Substitutions in a minibinder against a DUF35 protein

The target is a DUF35 domain-containing protein from Actinomycetes. Its site is a set of strands flanked by proline-rich loops, which a 69-residue minibinder meets mainly with its third helix and an extended stretch of chain before it. All structures and outcomes here are computed predictions, with no measured affinities behind them.

Target sequence: MTTTVEHGRSPVDPRPVGAETNGTVTITGWRCVSCAHPLTQEVLRCPLCRSRVGPATFATSGVVWASTCLRVRVPDYPPPFAVAYLTLDDGPRVLVHTPGDSPIRPGRRATVTSVSPAGDLVANESEDRA

Starting binder: QYERLKEALRRGLEAAARVFTDYLREELGFEVEEPPSIFIPPENSSIDEIAEFFMDIIDYIRYKVEAEQ

Computed backbone of the complex, before any changes:
Amino acid sequence: MTTTVEHGRSPVDPRPVGAETNGTVTITGWRCVSCAHPLTQEVLRCPLCRSRVGPATFATSGVVWASTCLRVRVPDYPPPFAVAYLTLDDGPRVLVHTPGDSPIRPGRRATVTSVSPAGDLVANESEDRA
Amino acid sequence: QYERLKEALRRGLEAAARVFTDYLREELGFEVEEPPSIFIPPENSSIDEIAEFFMDIIDYIRYKVEAEQ
């Protein structure tokens, strides 16, 4: 066995921190104090300019950068299911679930409208605000 | 020229999707039916950005499988 199995332990959660309260979604993370580079994970130094980072809250709307339909079995989501890499308007790219198994085309706008009980961001395609 | 470059990038993404699927199946032992489909605009994508997308998906899948009860 070359891999250590950590059952019941707390593996590092790679997901953005999202909370849904009273129908309002909040997405939090970090932002470089110098260059404003946004991050979903806490790091000691900004990867771009090496300045310190501080806590930040991000917009919940953005533009789909990439999307796909996954065909792997994971808990709570029978395959196939769609995910997207959503570039938040003032923030980072975040991995989100989108309804169904039909990926949202890159370049379309989407909004994180809920956080699932399992903590996943759920986004729906939204109207072009331009 | 742009069309030839776009086609080469598209073929690279297809190859990356197959490598991604093989990695999930062979190294991680996940049940994967078919490779994913990916829609990435070629002119705005760097190799690092594309790799980040695949790696984030892998990390997410691993987290879900390893952390879920």

Each candidate makes substitutions in the binder and is compared with the baseline, the best design so far.

Q: In the third helix, I57 rests on target L70, while E68 touches target P75 and lies near target D76. What do I57→L and E68→A do?

A: They are predicted to be strongly beneficial, and both enter the baseline. L57 reaches target T68, L70 and L95, and A68 keeps the proline contact. Binder F20 also meets target L70, and binder S37 forms a backbone hydrogen bond with target C69. Fuller packing and relief of repulsion between two acids may both contribute.

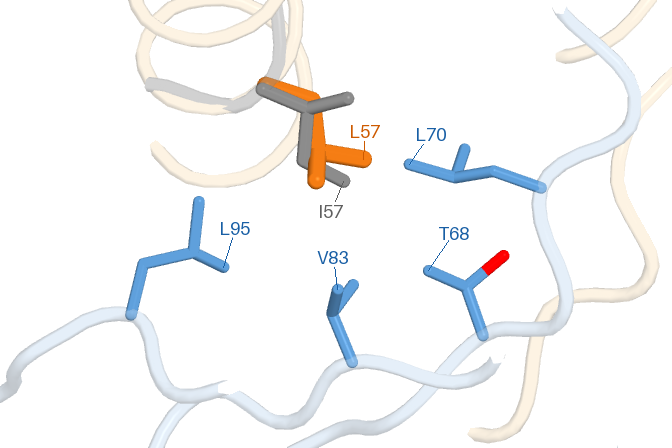
I57→L is shown with target T68, L70, V83 and L95, with the old side chain gray, the new one orange and target residues blue. Only one of the repeated predictions is pictured each time, with dashes for its possible hydrogen bonds; the text counts only contacts that most of the models share.

Q: L57 occupies that largely nonpolar patch. Further along the helix, K64 touches target V74 and Y77 and forms a salt bridge with D120, close to the positive R15. What follows from L57→D and K64→V?

A: The predicted effect is strongly negative, so the baseline stands. No reliable bound arrangement emerges. Burying a carboxylate and removing a salt bridge are both plausible costs.

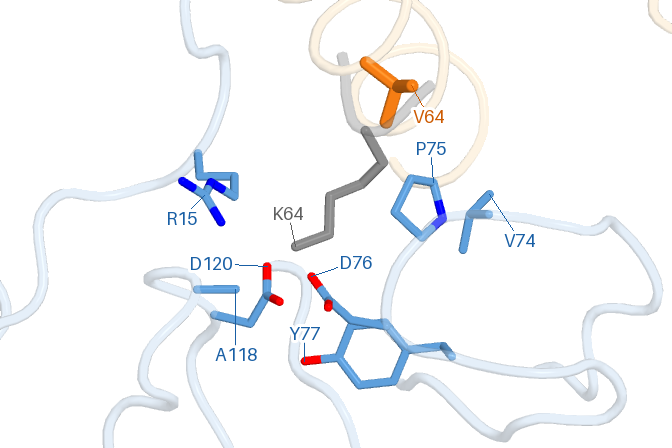
K64→V is overlaid on the earlier design's pose, among target residues including R15, V74, Y77 and D120.

Q: Loop residue F30 only grazes target V72. Does F30→V matter?

A: It is predicted to be neutral and is not kept. V30 settles against target V72, but binder E34 loses its salt bridge to target R71 as nearby contacts rearrange. Gains and losses may cancel.

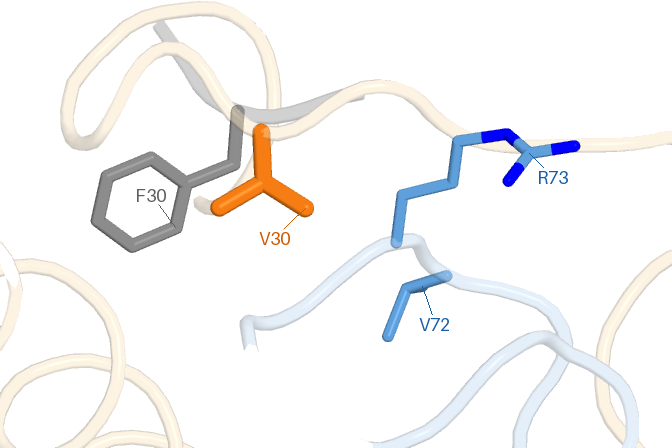
F30→V appears beside target V72 and R73.

Q: On the third helix, D56 touches and hydrogen-bonds to target Y85, and D59 lies against target P14. How do D56→A and D59→N fare?

A: The pair is predicted to be helpful and joins the baseline. A56 contacts Y85 without the hydrogen bond, and N59 just brushes P14. The contacts do not explain the gain, though shedding charge beside these rings may make burial easier.

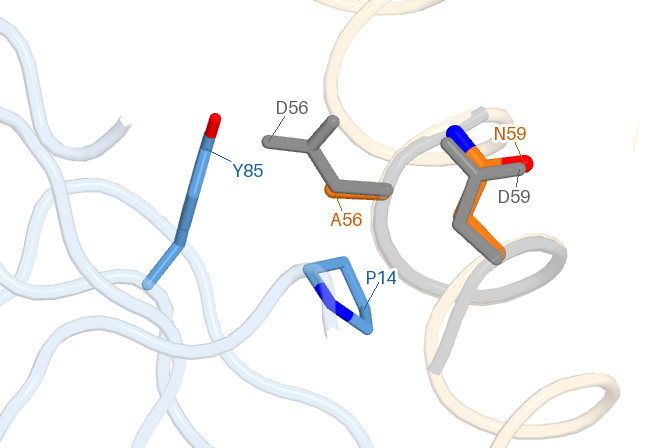
D56→A and D59→N are drawn with target P14 and Y85.

Q: Helix residue I61 sits against target L70 and V72. What happens with I61→Y?

A: This is predicted to be strongly deleterious, and isoleucine stays. Y61 adds target V74 to its contacts, but binder E31 loses a salt bridge to target R73, and binder E33 leaves target P79. The bulky ring probably displaces the neighboring loop, so more contact at one position need not mean a better fit.

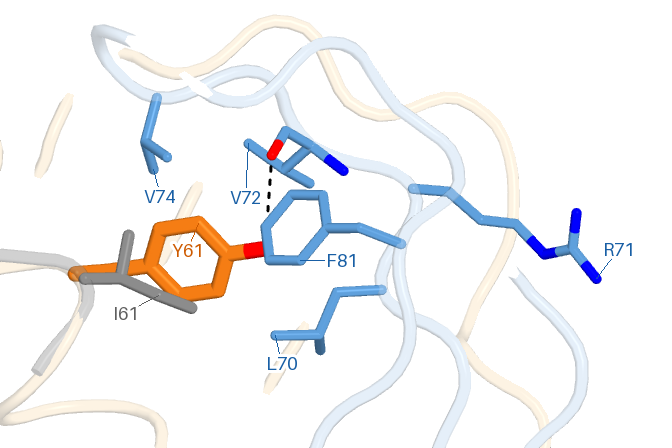
I61→Y is shown among target L70, R71, V72, V74 and F81.

Q: E33 pairs its backbone with target R71, forms a salt bridge with R73 and touches P79. In another binder loop, I40 contacts target W65. What of E33→Y and I40→S?

A: Together they are predicted to be harmless, but neither is adopted. Y33 retains the backbone bond and proline contact and hydrogen-bonds to R73, perhaps compensating for the salt bridge. S40 only skims target W65 and P106.

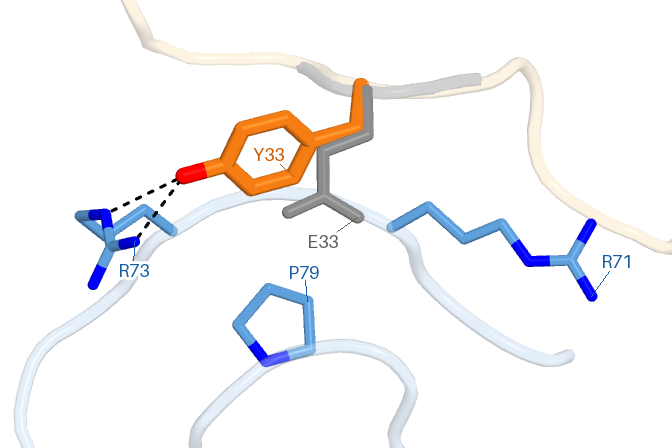
E33→Y appears with target R71, R73 and P79.

Q: Near the helix end, V65 leans on target V74, and E66 hardly reaches target P11. How does the design respond to V65→Y and E66→L?

A: The predicted effect is negative, and both are dropped. L66 meets P11, but Y65 leaves V74 and merely grazes target P75. Binder K64 loses V74 too. Uncovering that valine may be the cost, though neither substitution is tested alone.

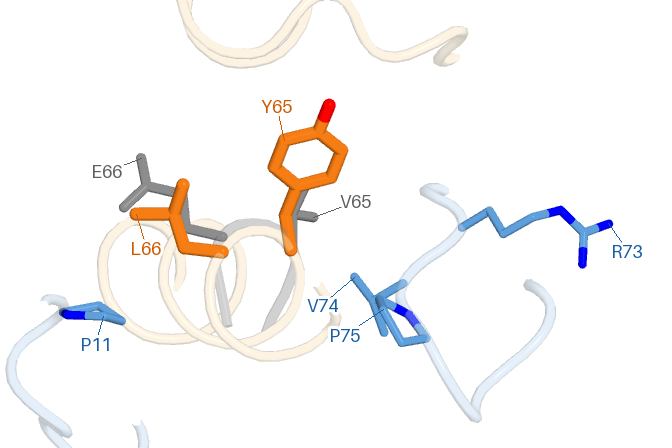
V65→Y and E66→L are shown with target P11, R73, V74 and P75.

Q: Loop residue V32 touches target V72. Helix residue Y63 lies along target P11 through P14, hydrogen-bonding to D13. What do V32→S and Y63→F bring?

A: They are predicted to be neutral, leaving the baseline unchanged. F63 covers the same stretch plus target R15, suggesting that the ring matters more than its hydroxyl. S32 leaves V72 and binder E31 loses target R73, but binder F30 moves onto V72, possibly compensating.

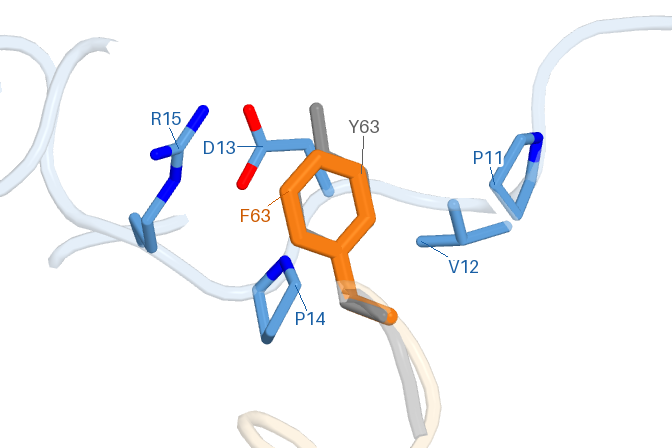
Y63→F is drawn beside target P11 through R15.

Q: Loop residues E31 and E34 form salt bridges with target R73 and R71, respectively. What comes of E31→Y and E34→Q?

A: The predicted effect is negligible, and the glutamates remain. Y31 preserves packing and a backbone bond with R73, while Q34 hydrogen-bonds to R71. These charges seem replaceable.

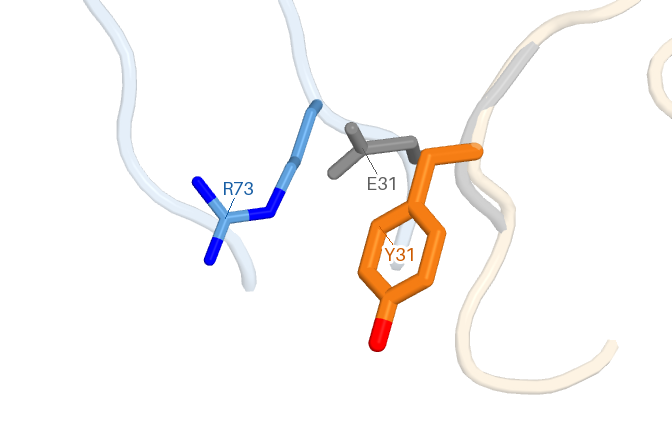
E31→Y is shown next to target R73.

Q: In the binder's strand, I38 lightly touches target S67 and T68. How does I38→T compare?

A: It is predicted to be neutral and is set aside. T38 makes hydrogen bonds involving the backbone with target T68 and C69. Such pairing may depend little on the side chain.

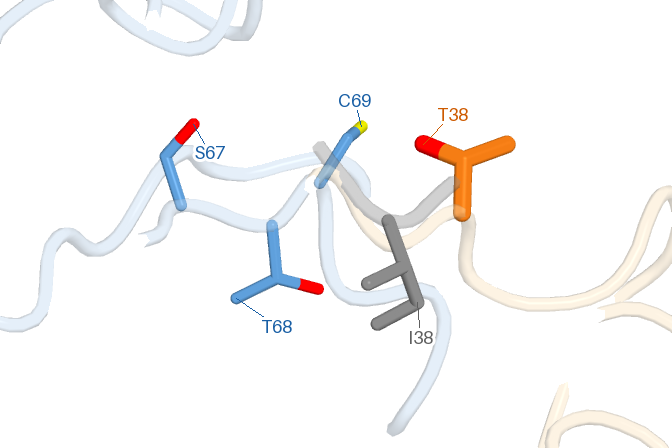
I38→T appears alongside target S67, T68 and C69.

Q: Helix residue Y60 contacts target R15, L95, H97 and D120, hydrogen-bonding to the last two. What does Y60→E do?

A: It is predicted to be harmful, so tyrosine stays. E60 still touches R15 and L95, but loses both hydrogen bonds and puts a negative charge near D120, which likely explains the decline.

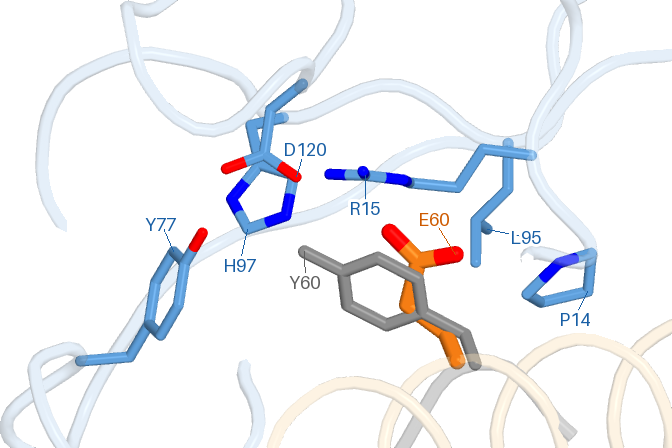
Y60→E is shown with target residues including R15, L95, H97 and D120.

Q: Y63 lines the target loop around D13, and K64 touches target V74 and Y77 while pairing with D120. What if Y63→F comes with K64→N?

A: The combination is predicted to be deleterious and is not retained. F63 keeps its loop packing, but N64 contacts only V74. Since Y63→F is tolerated in an earlier pair, losing the lysine is the likelier cause.

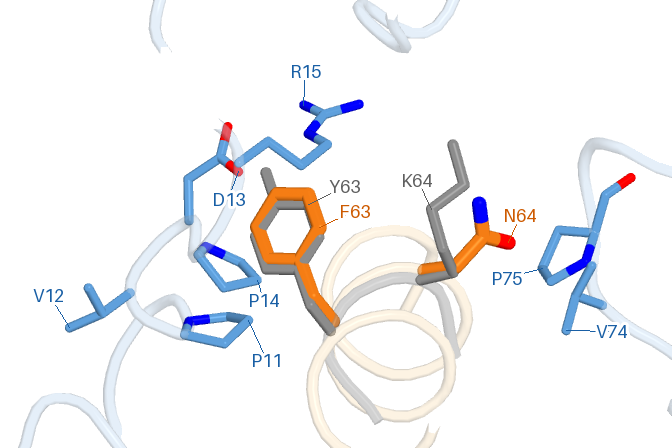
Y63→F and K64→N are drawn with target P11 through R15, V74 and P75.

Q: Early in the third helix, E49 touches target W65 and forms a salt bridge with R93. Does E49→A matter?

A: The predicted effect is neutral, and the baseline holds. A49 still touches W65. The bridge apparently adds little, as is common where water competes for the charges.

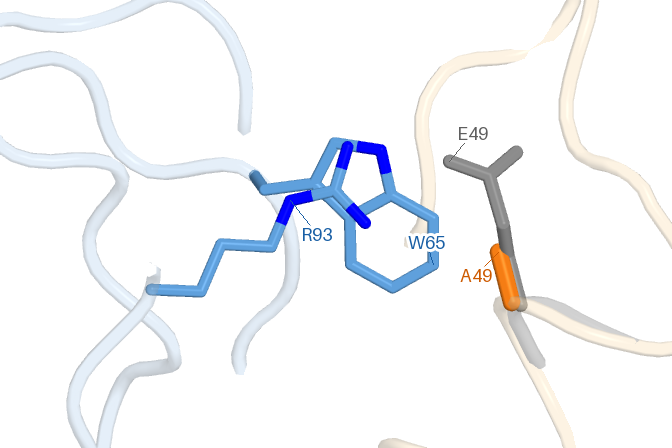
E49→A appears with target W65 and R93.

Q: Strand residue F39 pairs its backbone with target S67 and rests on P103 and P106. How does F39→I fare?

A: It is predicted to be beneficial and becomes part of the baseline. I39 keeps the same partners, and binder S37 gains a hydrogen bond to target R71. Isoleucine's preference for strands might help, but the contacts at position 39 do not explain the gain.

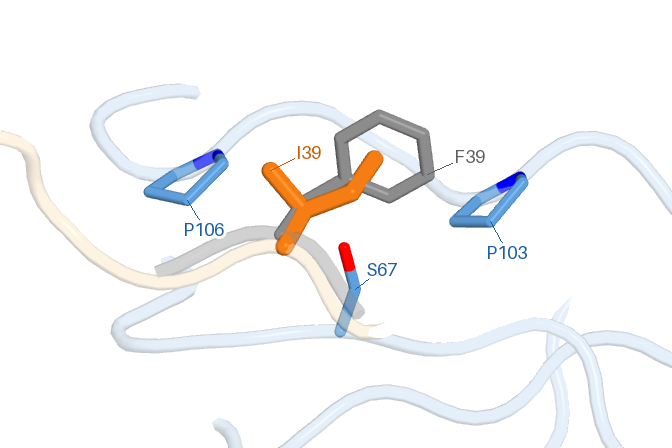
F39→I is shown with target S67, P103 and P106.

Q: Loop residue P41 lies on target W65, and helix residue E66 now contacts target P11. What follows from P41→Q and E66→D?

A: The predicted effect is negative, and neither carries forward. Q41 trades W65 for packing and a hydrogen bond with target P106, while D66 keeps P11. Binder P35 loses a hydrogen bond to target R71. Removing proline may loosen the loop, though aspartate could also weaken the helix.

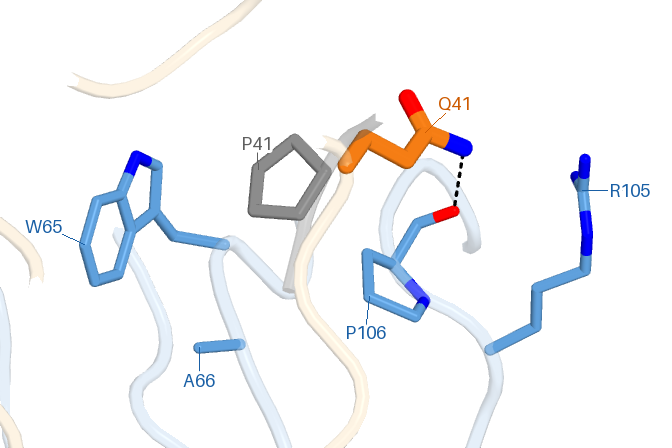
P41→Q is drawn among target W65, A66, R105 and P106.

Q: I39 holds the backbone bond to target S67 and touches P103 and P106. What about I39→Y?

A: It is predicted to be harmless, without displacing the baseline. Y39 keeps those contacts and adds packing against S67. Because tyrosine matches isoleucine, a simple preference for small or branched side chains cannot explain this position.

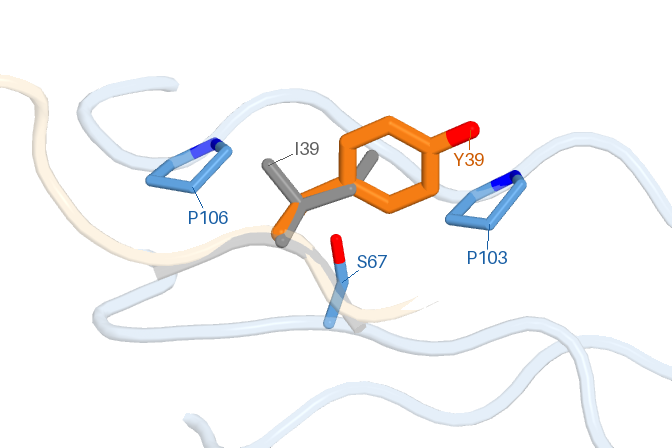
I39→Y appears beside target S67, P103 and P106.

The best design overall carries F39→I, D56→A, I57→L, D59→N and E68→A, whose combined predicted effect is strongly positive.

Final binder: QYERLKEALRRGLEAAARVFTDYLREELGFEVEEPPSIIIPPENSSIDEIAEFFMALINYIRYKVEAAQ

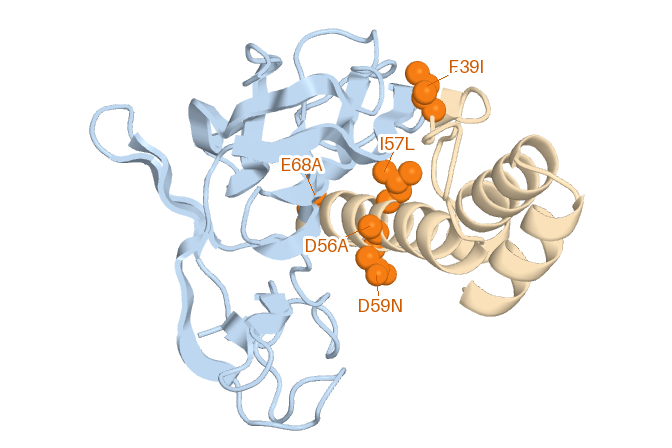
The final complex shows the target in pale blue and the binder in pale orange, with side chains that differ from the start as orange spheres.

The predictions favor a binder helix with a closely fitted nonpolar face: leucine at 57 against target L70 and L95, isoleucine at 61 against target V72, and probably valine at 65 against target V74. Binder F53 spans target W65 through T68 and Y85, but is never varied. Tyrosine at 60 and probably lysine at 64 supply the polar partners for target H97 and D120, while either tested ring serves at 63. Beside the helix, the binder's loop and strand pair with the target backbone and accept varied side chains, with isoleucine or tyrosine preferred at 39.

The favored designs also have uncharged residues at 56, 59 and 68 and retain P41 and E66, although these positions change only in pairs. Salt bridges from binder positions 31, 33, 34 and 49 appear optional. The predictions argue against an acid at 60 and a bulky ring at 61, and less certainly against an acid at 57 and a bulky ring at 65.